Nanobody variants against the head-to-tail stopper

The site on the head-to-tail stopper mixes charged, polar and hydrophobic side chains across helices, strands and loops. A binder has to cover the nonpolar surface while compensating any polar group that it takes out of water. The variants described here were versions of a 116-residue nanobody (VHH) facing that problem. Every structure and binding effect below was predicted by computation, not measured.

Target sequence: MARKGYNIRLVCAESGCNYTTYTTADTRREETDIRRRYAEKPYRCVRHTHPEEVLSGTNRERSTVLVAGKSEKYPHLDHLYWGKGPGFVSGPGFKAYAEDFPEGTKLIISARIELPEAGGSDVG

Starting nanobody sequence: QLQLVESGGGLVQAGGSMRLSCAASGSISFYIMGWHRQAPGKQRELVAAIFPVGTYYDDSVKGRFTISRDNTKNTVYLQMNSLKVEDTAVYYCARENGFFDEDDIWGQGTQVTVSS

Structure prediction before any mutation:
């Protein structure tokens, strides 16, 4: 049977977690190498590697500030970057290129979960 | 957490070609992805990087190496042509400058050996 490529299913190794994602390989040798590597260091999802960054019912708010600045790592590129991150940030309902703002501009990103009120019955 | 796995390394004769692949366990769109190398006894050096718009190459590899990405496969490639003995090194894939000031993420590396 001809093979066109390989999707490799990754399941979080933490007991009781069923989070699933995938990665890909172009060849059988690459697939073998990838599977061996994950056998040595199993995949774990962000809930288990960085739980403090995952919003929940008890961790309902996170905020950060990114500052537009030049890159020391890529000095030949005369672009501005958000903090140590990329020059462009995209989130739900917004997009921002650091280069469109003066150096030193702050991009403030916050997210907050508001749980529904218990026992509420209002329509709509 | 995002994990990176390099493949495609091995032994090749000078003047030959080789393609390295870097498979990510999650999205690499909107990130800077880079290839670095470390020869025995030397410091790790940036070889090539790919941005959402644009690329970078070290002068020692310009015209010989090409970095590319396939965001639908979450994979970064390094096509290496006209290989020289001095290209011999361990090649590392990295996701650089993470969102929210996250640390860089590194693969474990793949050996490239160029014989004369």
């Amino acid at each position: 049977m001809a093979r066109k490529g390989y999707n490799i299913r990754l399941v979080c190794a933490e007991s009781g977690c069923n989070y699933t994602t995938y990665t890909t390989a172009d060849t059988r040798r690459e697939e073998t190498d990838i599977r061996r590597r994950y056998a040595e260091k199993p995949y774990r999802c962000v809930r288990h590697t960085h739980p403090e960054e995952v919003l929940s019912g008890t961790n309902r708010e996170r905020s950060t500030v990114l500052v537009a600045g030049k890159s020391e790592k890529y000095p030949h590129l005369d672009h501005l970057y958000w903090g140590k991150g990329p020059g462009f940030v995209s989130g739900p309902g917004f997009k921002a290129y650091a280069e469109d703002f003066p150096e030193g501009t702050k991009l403030i990103i916050s997210a907050r979960i508001e749980l529904p009120e218990a026992g509420g019955s209002d329509v709509g | 957490q995002l994990q990176l796995v390099e493949s495609g390394g091995g032994l090749v004769q000078a003047g030959g070609s080789m393609r390295l692949s870097c498979a990510a366990s999650g999205s690499i769109s909107f990130y800077i992805m880079g290839w670095h190398r470390q020869a025995p006894g030397k410091q790790r050096e940036l070889v090539a990087a790919i941005f959402p718009v644009g690329t970078y190459y070290d002068d020692s590899v310009k015209g010989r190496f090409t970095i590319s990405r396939d965001n639908t496969k979450n994979t970064v490639y390094l096509q290496m042509n006209s290989l020289k003995v001095e290209d011999t090194a361990v090649y590392y894939c990295a996701r650089e400058n993470g969102f929210f000031d996250e640390d860089d993420i590194w693969g474990q590396g793949t050996q490239v050996t160029v014989s004369s």

Residues are numbered sequentially along each chain, without an antibody numbering scheme. In each round a script mutated the parent, meaning the best design so far, and the variant was compared with that parent. All mutations were in the nanobody, and target residues are identified as such.

In round 1, Asn97→Gly and Asp104→Ser in CDR3 were predicted to weaken binding. The pair made the loop more flexible and removed a negative charge. Neither the starting design nor the variant could be placed reliably on the target, so contacts offered no explanation. The starting design remained the parent.

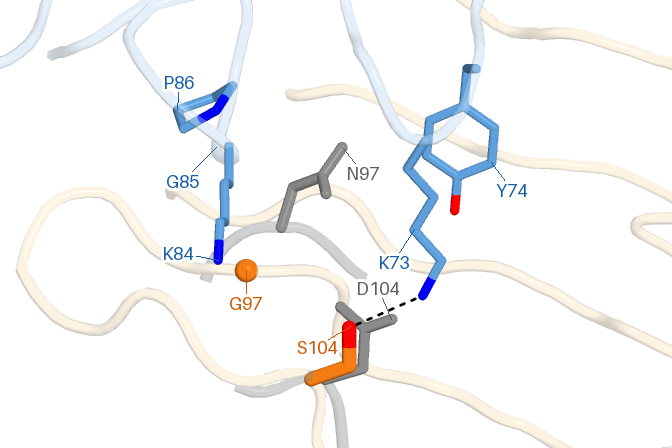
Asn97→Gly and Asp104→Ser with target Lys73, Tyr74, Lys84, Gly85 and Pro86, showing old side chains in gray, new ones in orange and target residues in blue. In every panel, a dashed line is a polar contact in that particular model; some don't hold up in repeat predictions, and the text doesn't count them.

Round 2 combined Tyr56→Pro in CDR2 with Asp101→Tyr in CDR3, and the calculation disfavored the pair. The binding mode was still uncertain. Proline restricts the backbone and lacks an amide hydrogen, which may have mattered, but its effect could not be separated from that of replacing the aspartate. Both mutations were dropped.

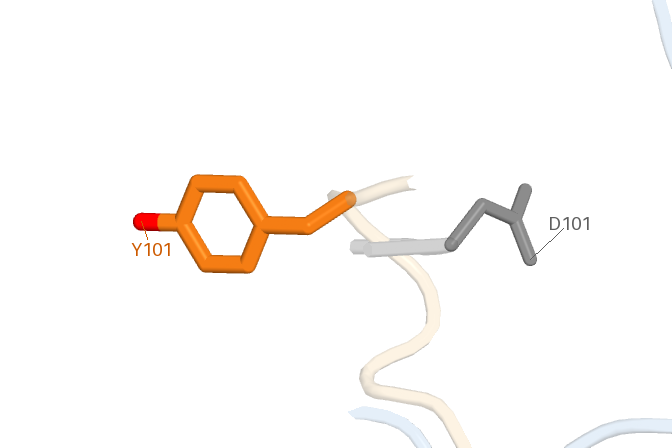
Asp101→Tyr, with the parent laid onto the variant's pose and no target residue near enough to draw.

In round 3, Phe51→Val in CDR2 and Glu96→Arg in CDR3 were expected to reduce affinity. One shrank a hydrophobic side chain and the other reversed a charge. Without a trustworthy model of either complex, the loss could not be traced to any contact, and the parent stood.

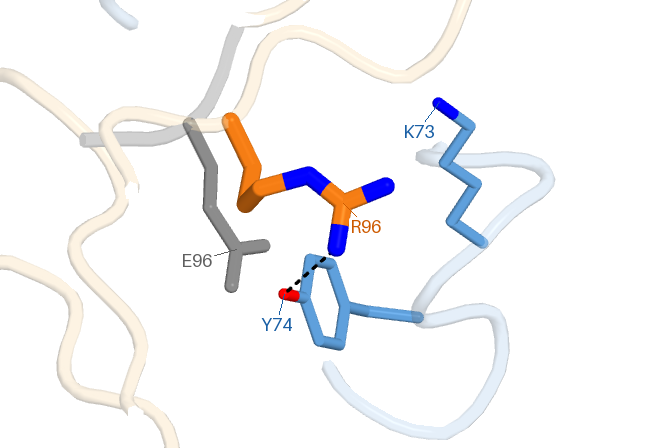
Glu96→Arg with target Lys73 and Tyr74.

Round 4 tested Asp103→Trp alone in CDR3, a mutation that was expected to hurt. Exchanging a small acid for a large aromatic ring left the nanobody's placement unresolved, so the cause was unclear. Asp103 was retained.

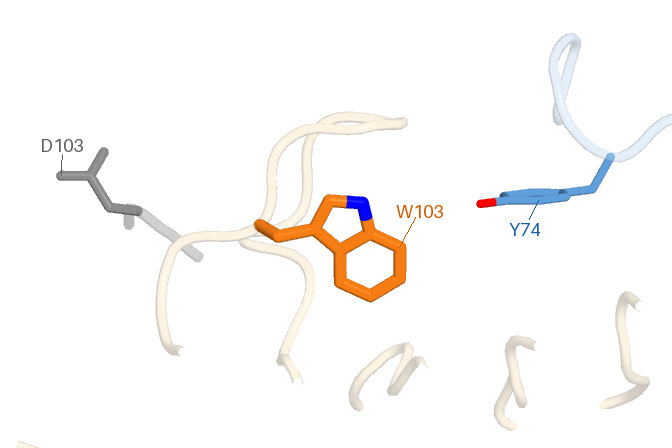
Asp103→Trp with target Tyr74, the parent laid onto the variant's pose.

In round 5, Phe100→Trp in CDR3 was predicted to strengthen binding. The complex could now be modelled with confidence, and Trp100 lay against Arg62, Ser63 and Thr64 on a target strand. An indole is broader than a phenyl ring and somewhat more polar, which plausibly suited a surface made of arginine and hydroxyl-bearing residues. This variant became the parent.

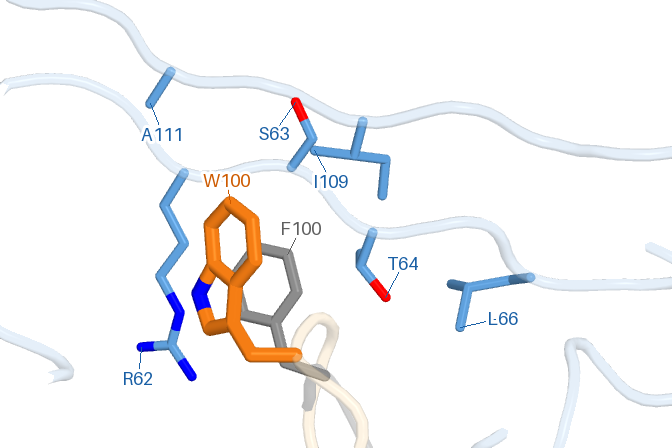
Phe100→Trp with target Arg62, Ser63, Thr64, Leu66, Ile109 and Ala111.

Round 6 paired Tyr56→Asn with Glu102→His in CDR3, and the variant was predicted to bind more weakly. In the parent, Tyr56 rested against target His76, while Glu102 formed a salt bridge with target Arg62 and sat near the like charge of target Glu53. Any relief of that repulsion may have been outweighed by losing the bridge or the aromatic contact, although the variant's position was too uncertain to confirm this. It was set aside.

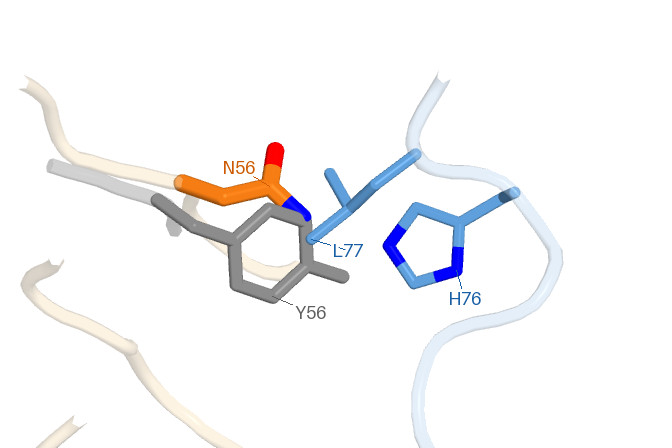
Tyr56→Asn with target His76 and Leu77.

In round 7, Tyr56→His and Trp100→Phe left predicted binding about the same. His56 kept the contact with target His76 and added a hydrogen bond to it. Phe100 reached only target Thr64, where tryptophan had also covered target Arg62 and Ser63. Given round 5, a gain at position 56 may have offset a loss at position 100. The parent kept Tyr56 and Trp100.

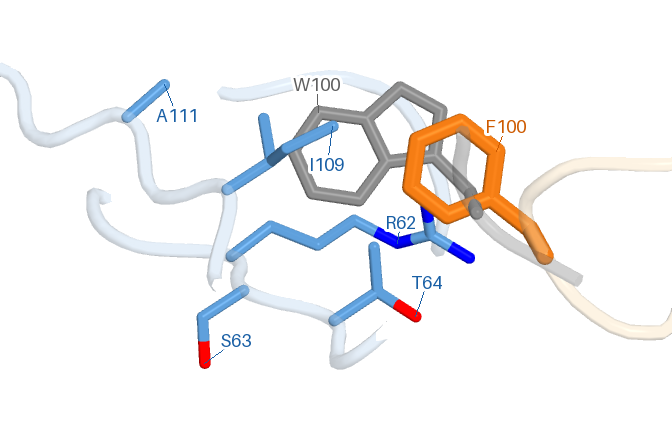
Trp100→Phe with target Arg62, Ser63, Thr64, Ile109 and Ala111.

Glu96→Tyr, the only mutation in round 8, was strongly disfavored by the calculation. Glu96 had lain against target Lys73, forming a salt bridge with it and a hydrogen bond with target Tyr74. With tyrosine there, no dependable binding mode emerged. A bulky neutral ring probably could not stand in for a carboxylate beside this lysine-bearing loop, and Glu96 stayed.

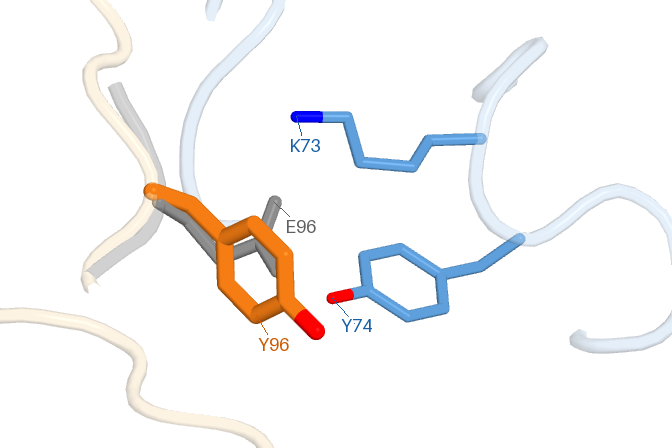
Glu96→Tyr with target Lys73 and Tyr74, the variant laid onto the parent's pose.

In round 9, Phe30→Leu in CDR1 and Asp104→Tyr were expected to reduce affinity sharply. The parent's Phe30 touched target Ser90, and its Asp104 shared target Lys73 with Glu96 as a salt-bridge partner. The variant could not be positioned reliably and was discarded. Losing the charge pair was a plausible cause, but the leucine may also have contributed.

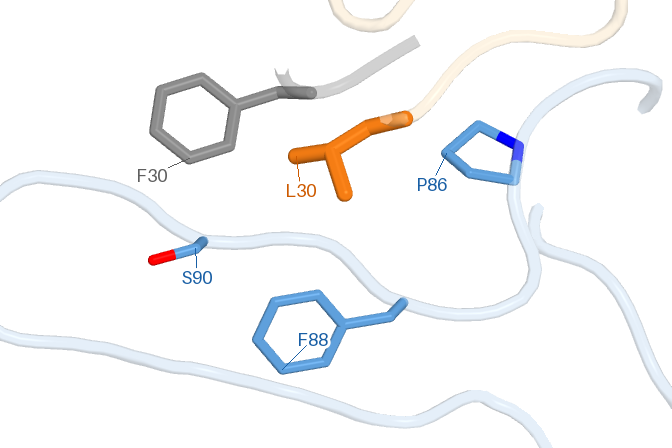
Phe30→Leu with target Pro86, Phe88 and Ser90.

Round 10 brought Phe51→Tyr and, in CDR3, Phe99→Val, with essentially no change in computed affinity. Residue 51 kept target Leu77 and exchanged target Tyr81 for His79. Phe99 had contacted target Val89 and Ile109, whereas Val99 lay against target Gly69 and Lys70 and made a backbone hydrogen bond with target Gly83. Elsewhere, nanobody His36 gained a hydrogen bond to target Tyr74, but Glu96 and Asp101 lost their salt bridges to target Lys73 and Lys84, respectively. The gains and losses apparently balanced, and the parent was unchanged.

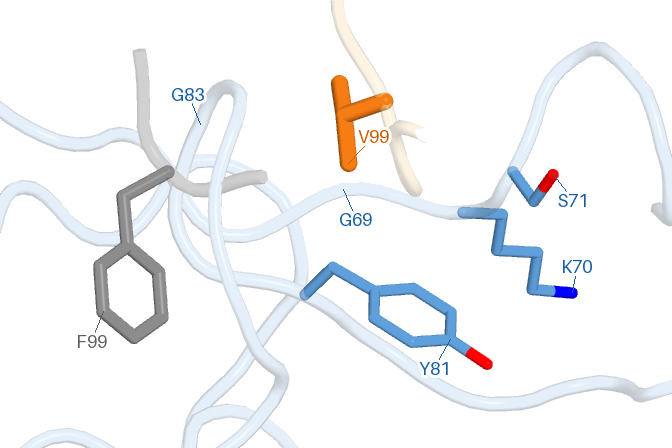
Phe99→Val with target Gly69, Lys70, Ser71, Tyr81 and Gly83, the parent laid onto the variant's pose.

In round 11, Phe51→Trp and Asn97→Trp were expected to enhance affinity. Asn97 had touched only target Lys84, while Trp97 spread over target Leu66, Lys84, Gly85, Pro86 and Val89. Residue 51 moved from target Leu77 and Tyr81 to Pro86. Nanobody Val53 also reached target Phe88, although Asp104 lost its salt bridge. Burying more nonpolar surface was a likely reason for the gain, but neither tryptophan was introduced alone. Both passed into the new parent.

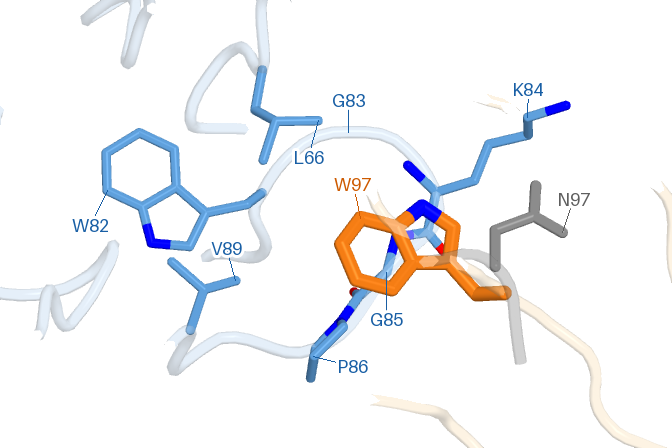
Asn97→Trp with target Leu66, Trp82, Gly83, Lys84, Gly85, Pro86 and Val89.

Round 12 made the single mutation Phe99→Asn, which was predicted to weaken binding. Phe99 had contacted target Ile109 and hydrogen-bonded through its backbone to target Thr64, but Asn99 only grazed target Gly83. The nanobody shifted, regaining the Asp104 salt bridge while Ile32 and Trp51 left target Pro86 and Pro52 left target Phe88. A small polar amide seemed a poor substitute for a hydrophobic anchor, and Phe99 was kept.

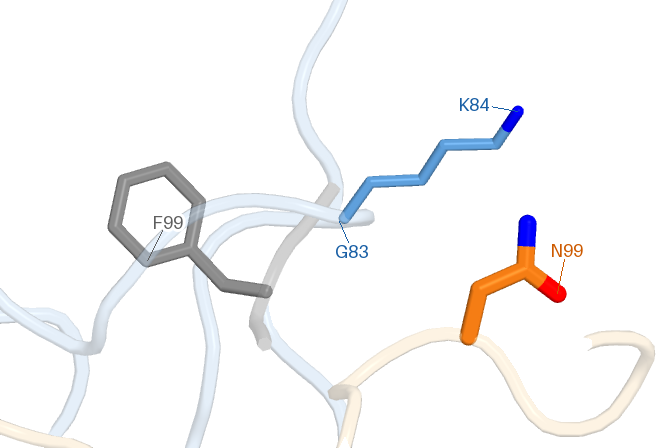
Phe99→Asn with target Gly83 and Lys84, the parent laid onto the variant's pose.

In round 13, Trp51→Tyr and Trp97→Gly came out roughly neutral in the calculation. The broad contact of Trp97 dwindled to a faint one with target Lys84, Gly85 and Pro86. Tyr51 left target Pro86 for Leu77, His79 and Tyr81, hydrogen-bonding to the histidine. These contacts, along with rearrangements nearby, may have made up for the missing indole at position 97. The parent retained both tryptophans.

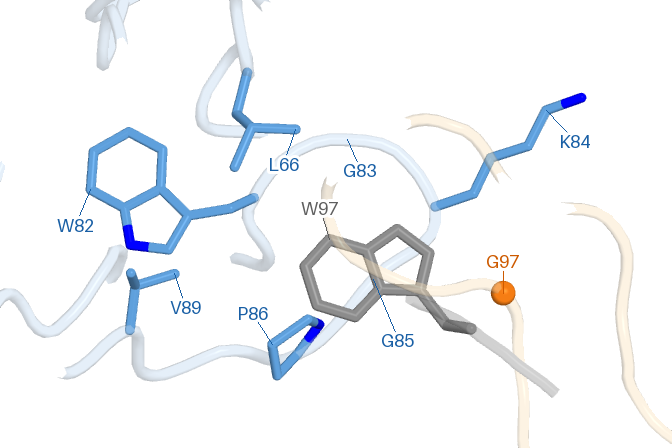
Trp97→Gly with target Leu66, Trp82, Gly83, Lys84, Gly85, Pro86 and Val89.

With Trp97→Ser alone, the round 14 variant was predicted to bind far more weakly. It gave up the ring that had covered target Leu66, Val89 and the loop from Lys84 to Pro86, and no reliable complex was found. Lost bulk may not be the whole explanation, since glycine had been tolerated in round 13. Glycine might allow a backbone shape that serine resists, or the accompanying mutation might have compensated. Serine was not carried forward.

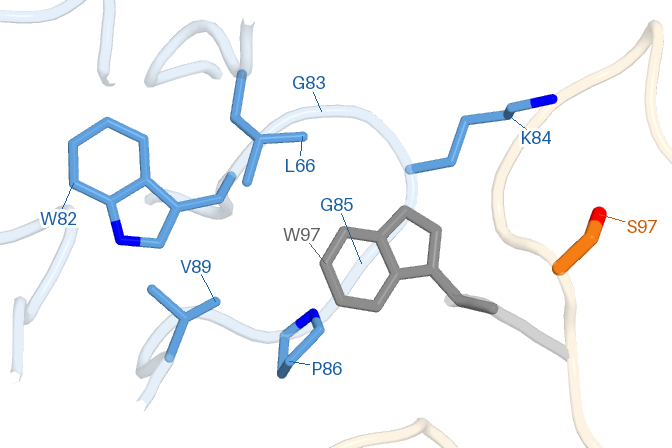
Trp97→Ser with target Leu66, Trp82 through Pro86, and Val89, the variant laid onto the parent's pose.

Round 15 joined Phe30→Asn to Trp97→Gly, and the calculation favored the combination. Where Phe30 had simply leaned on target Ser90, Asn30 hydrogen-bonded to that residue's backbone. Gly97 again only brushed target Lys84, Gly85 and Pro86, while nanobody Pro52 gained contact with target Pro86. An amide suits exposed strand backbone, and glycine may have let the loops settle differently, but the gain could be assigned only to the pair. This variant became the parent.

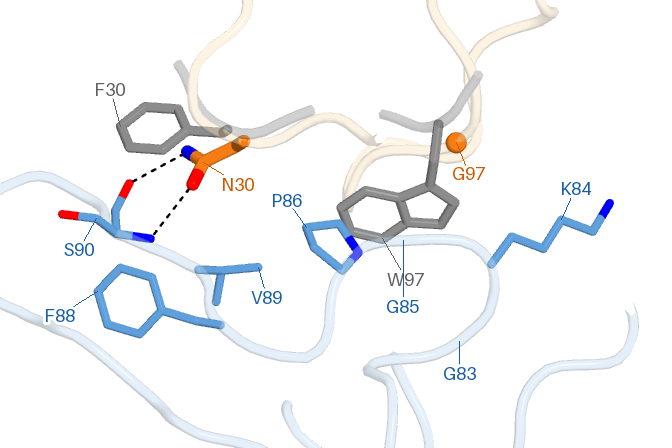
Trp97→Gly and Phe30→Asn with target Gly83 through Pro86, Phe88, Val89 and Ser90.

In round 16, Asn30→Leu and Asp101→Thr were expected to hurt badly. A leucine side chain could not keep the hydrogen bond to the backbone of target Ser90, and threonine could not keep the salt bridge with target Lys84. The binding mode became uncertain, and the parent stood. As in round 9, Leu30 arrived together with the loss of an aspartate, so the blame could not be divided.

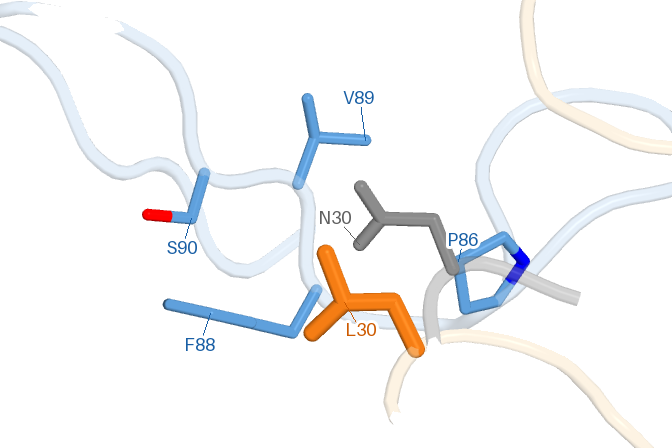
Asn30→Leu with target Pro86, Phe88, Val89 and Ser90.

Round 17 introduced Ala49→Leu and Trp51→Met in CDR2, giving a variant predicted to bind more tightly. Leu49 met target Tyr74 as alanine had, but with a larger nonpolar side chain. Trp51 had touched target Leu77, Tyr81 and Pro86 in this parent, and Met51 kept only the tyrosine. Nanobody Tyr56 reached target Leu77, Gly98 formed a backbone hydrogen bond with target Gly85, and framework Ser7 hydrogen-bonded to target Asp33, while Ile32 and Tyr56 lost contact with target Tyr74. Redistributing bulk within CDR2 may have seated the whole nanobody better. Both mutations were kept.

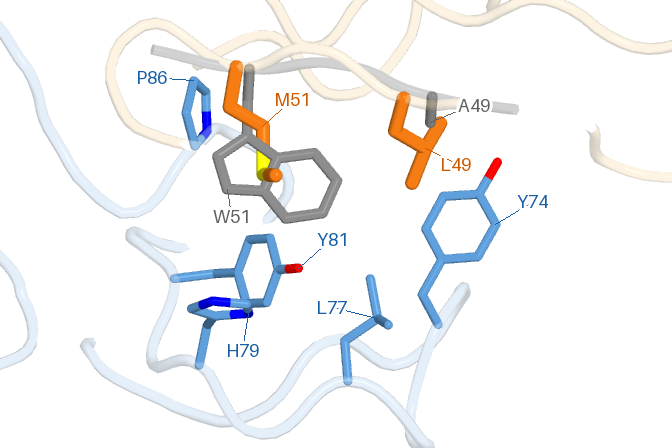
Trp51→Met and Ala49→Leu with target Tyr74, Leu77, His79, Tyr81 and Pro86.

In round 18, Gly98→Asp and Phe99→Gly in CDR3 were predicted to weaken binding greatly. Asp98 lost the backbone hydrogen bond to target Gly85 and made only marginal contact. Gly99 preserved the backbone hydrogen bond to target Thr64 but had no ring to set against target Leu66, Trp82, Gly85, Pro86 and Val89. Uncovering that largely hydrophobic patch probably contributed, in line with round 12, though the aspartate may have added to the cost. Contacts gained elsewhere did not compensate, and the variant was rejected.

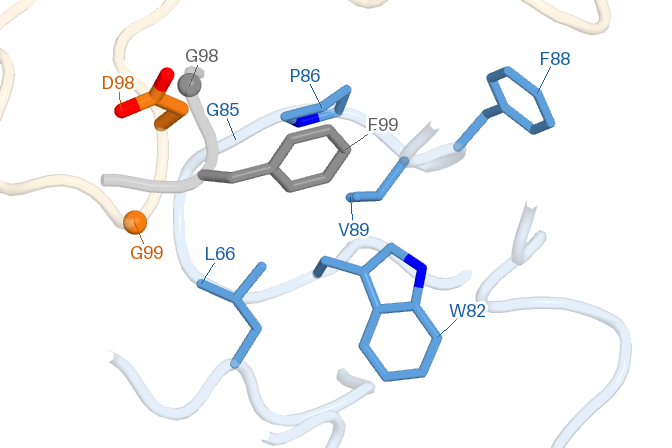
Phe99→Gly and Gly98→Asp with target Leu66, Trp82, Gly85, Pro86, Phe88 and Val89.

The best design overall was the round 17 variant, which had a confidently modelled interface and was predicted to bind far more tightly than the start. Its net mutations were Phe30→Asn, Ala49→Leu, Phe51→Met, Asn97→Gly and Phe100→Trp.

Final nanobody sequence: QLQLVESGGGLVQAGGSMRLSCAASGSISNYIMGWHRQAPGKQRELVALIMPVGTYYDDSVKGRFTISRDNTKNTVYLQMNSLKVEDTAVYYCAREGGFWDEDDIWGQGTQVTVSS

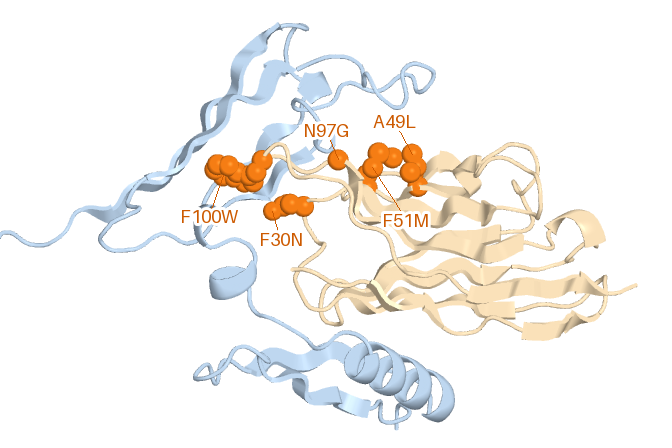
The final complex, with the target in pale blue, the nanobody in pale orange and the side chains that differ from the start as orange spheres.

Against this target, the predictions favored a CDR3 that combined aromatic and acidic side chains. Trp100 covered the target strand from Arg62 to Thr64, and Phe99 occupied the hydrophobic patch around target Leu66, Trp82 and Val89. Glu96 and Asp104 paired with target Lys73, and Asp101 with target Lys84. Among these acids the evidence was clearest for Glu96, which was mutated alone. Position 97 accepted tryptophan or, with suitable partner mutations, glycine, while Gly98 bonded to the target backbone.

Outside CDR3, the favored combination placed a hydrogen-bonding amide at position 30, nonpolar side chains at 49 and 51 against target Tyr74 and Tyr81, and a ring at 56 beside target His76. Position 51 accommodated several large side chains. The modelled interface also included framework contacts that were never varied, such as Val5 against target Ile34, Arg37 and Tyr38, and Arg19 paired with target Asp26 and Glu30. The predictions argued against tyrosine at 96, serine at 97 and asparagine at 99. On the less direct evidence of paired mutations, they also disfavored glycine at 99 with aspartate at 98, leucine at 30, and removal of the acids at 101, 102 and 104.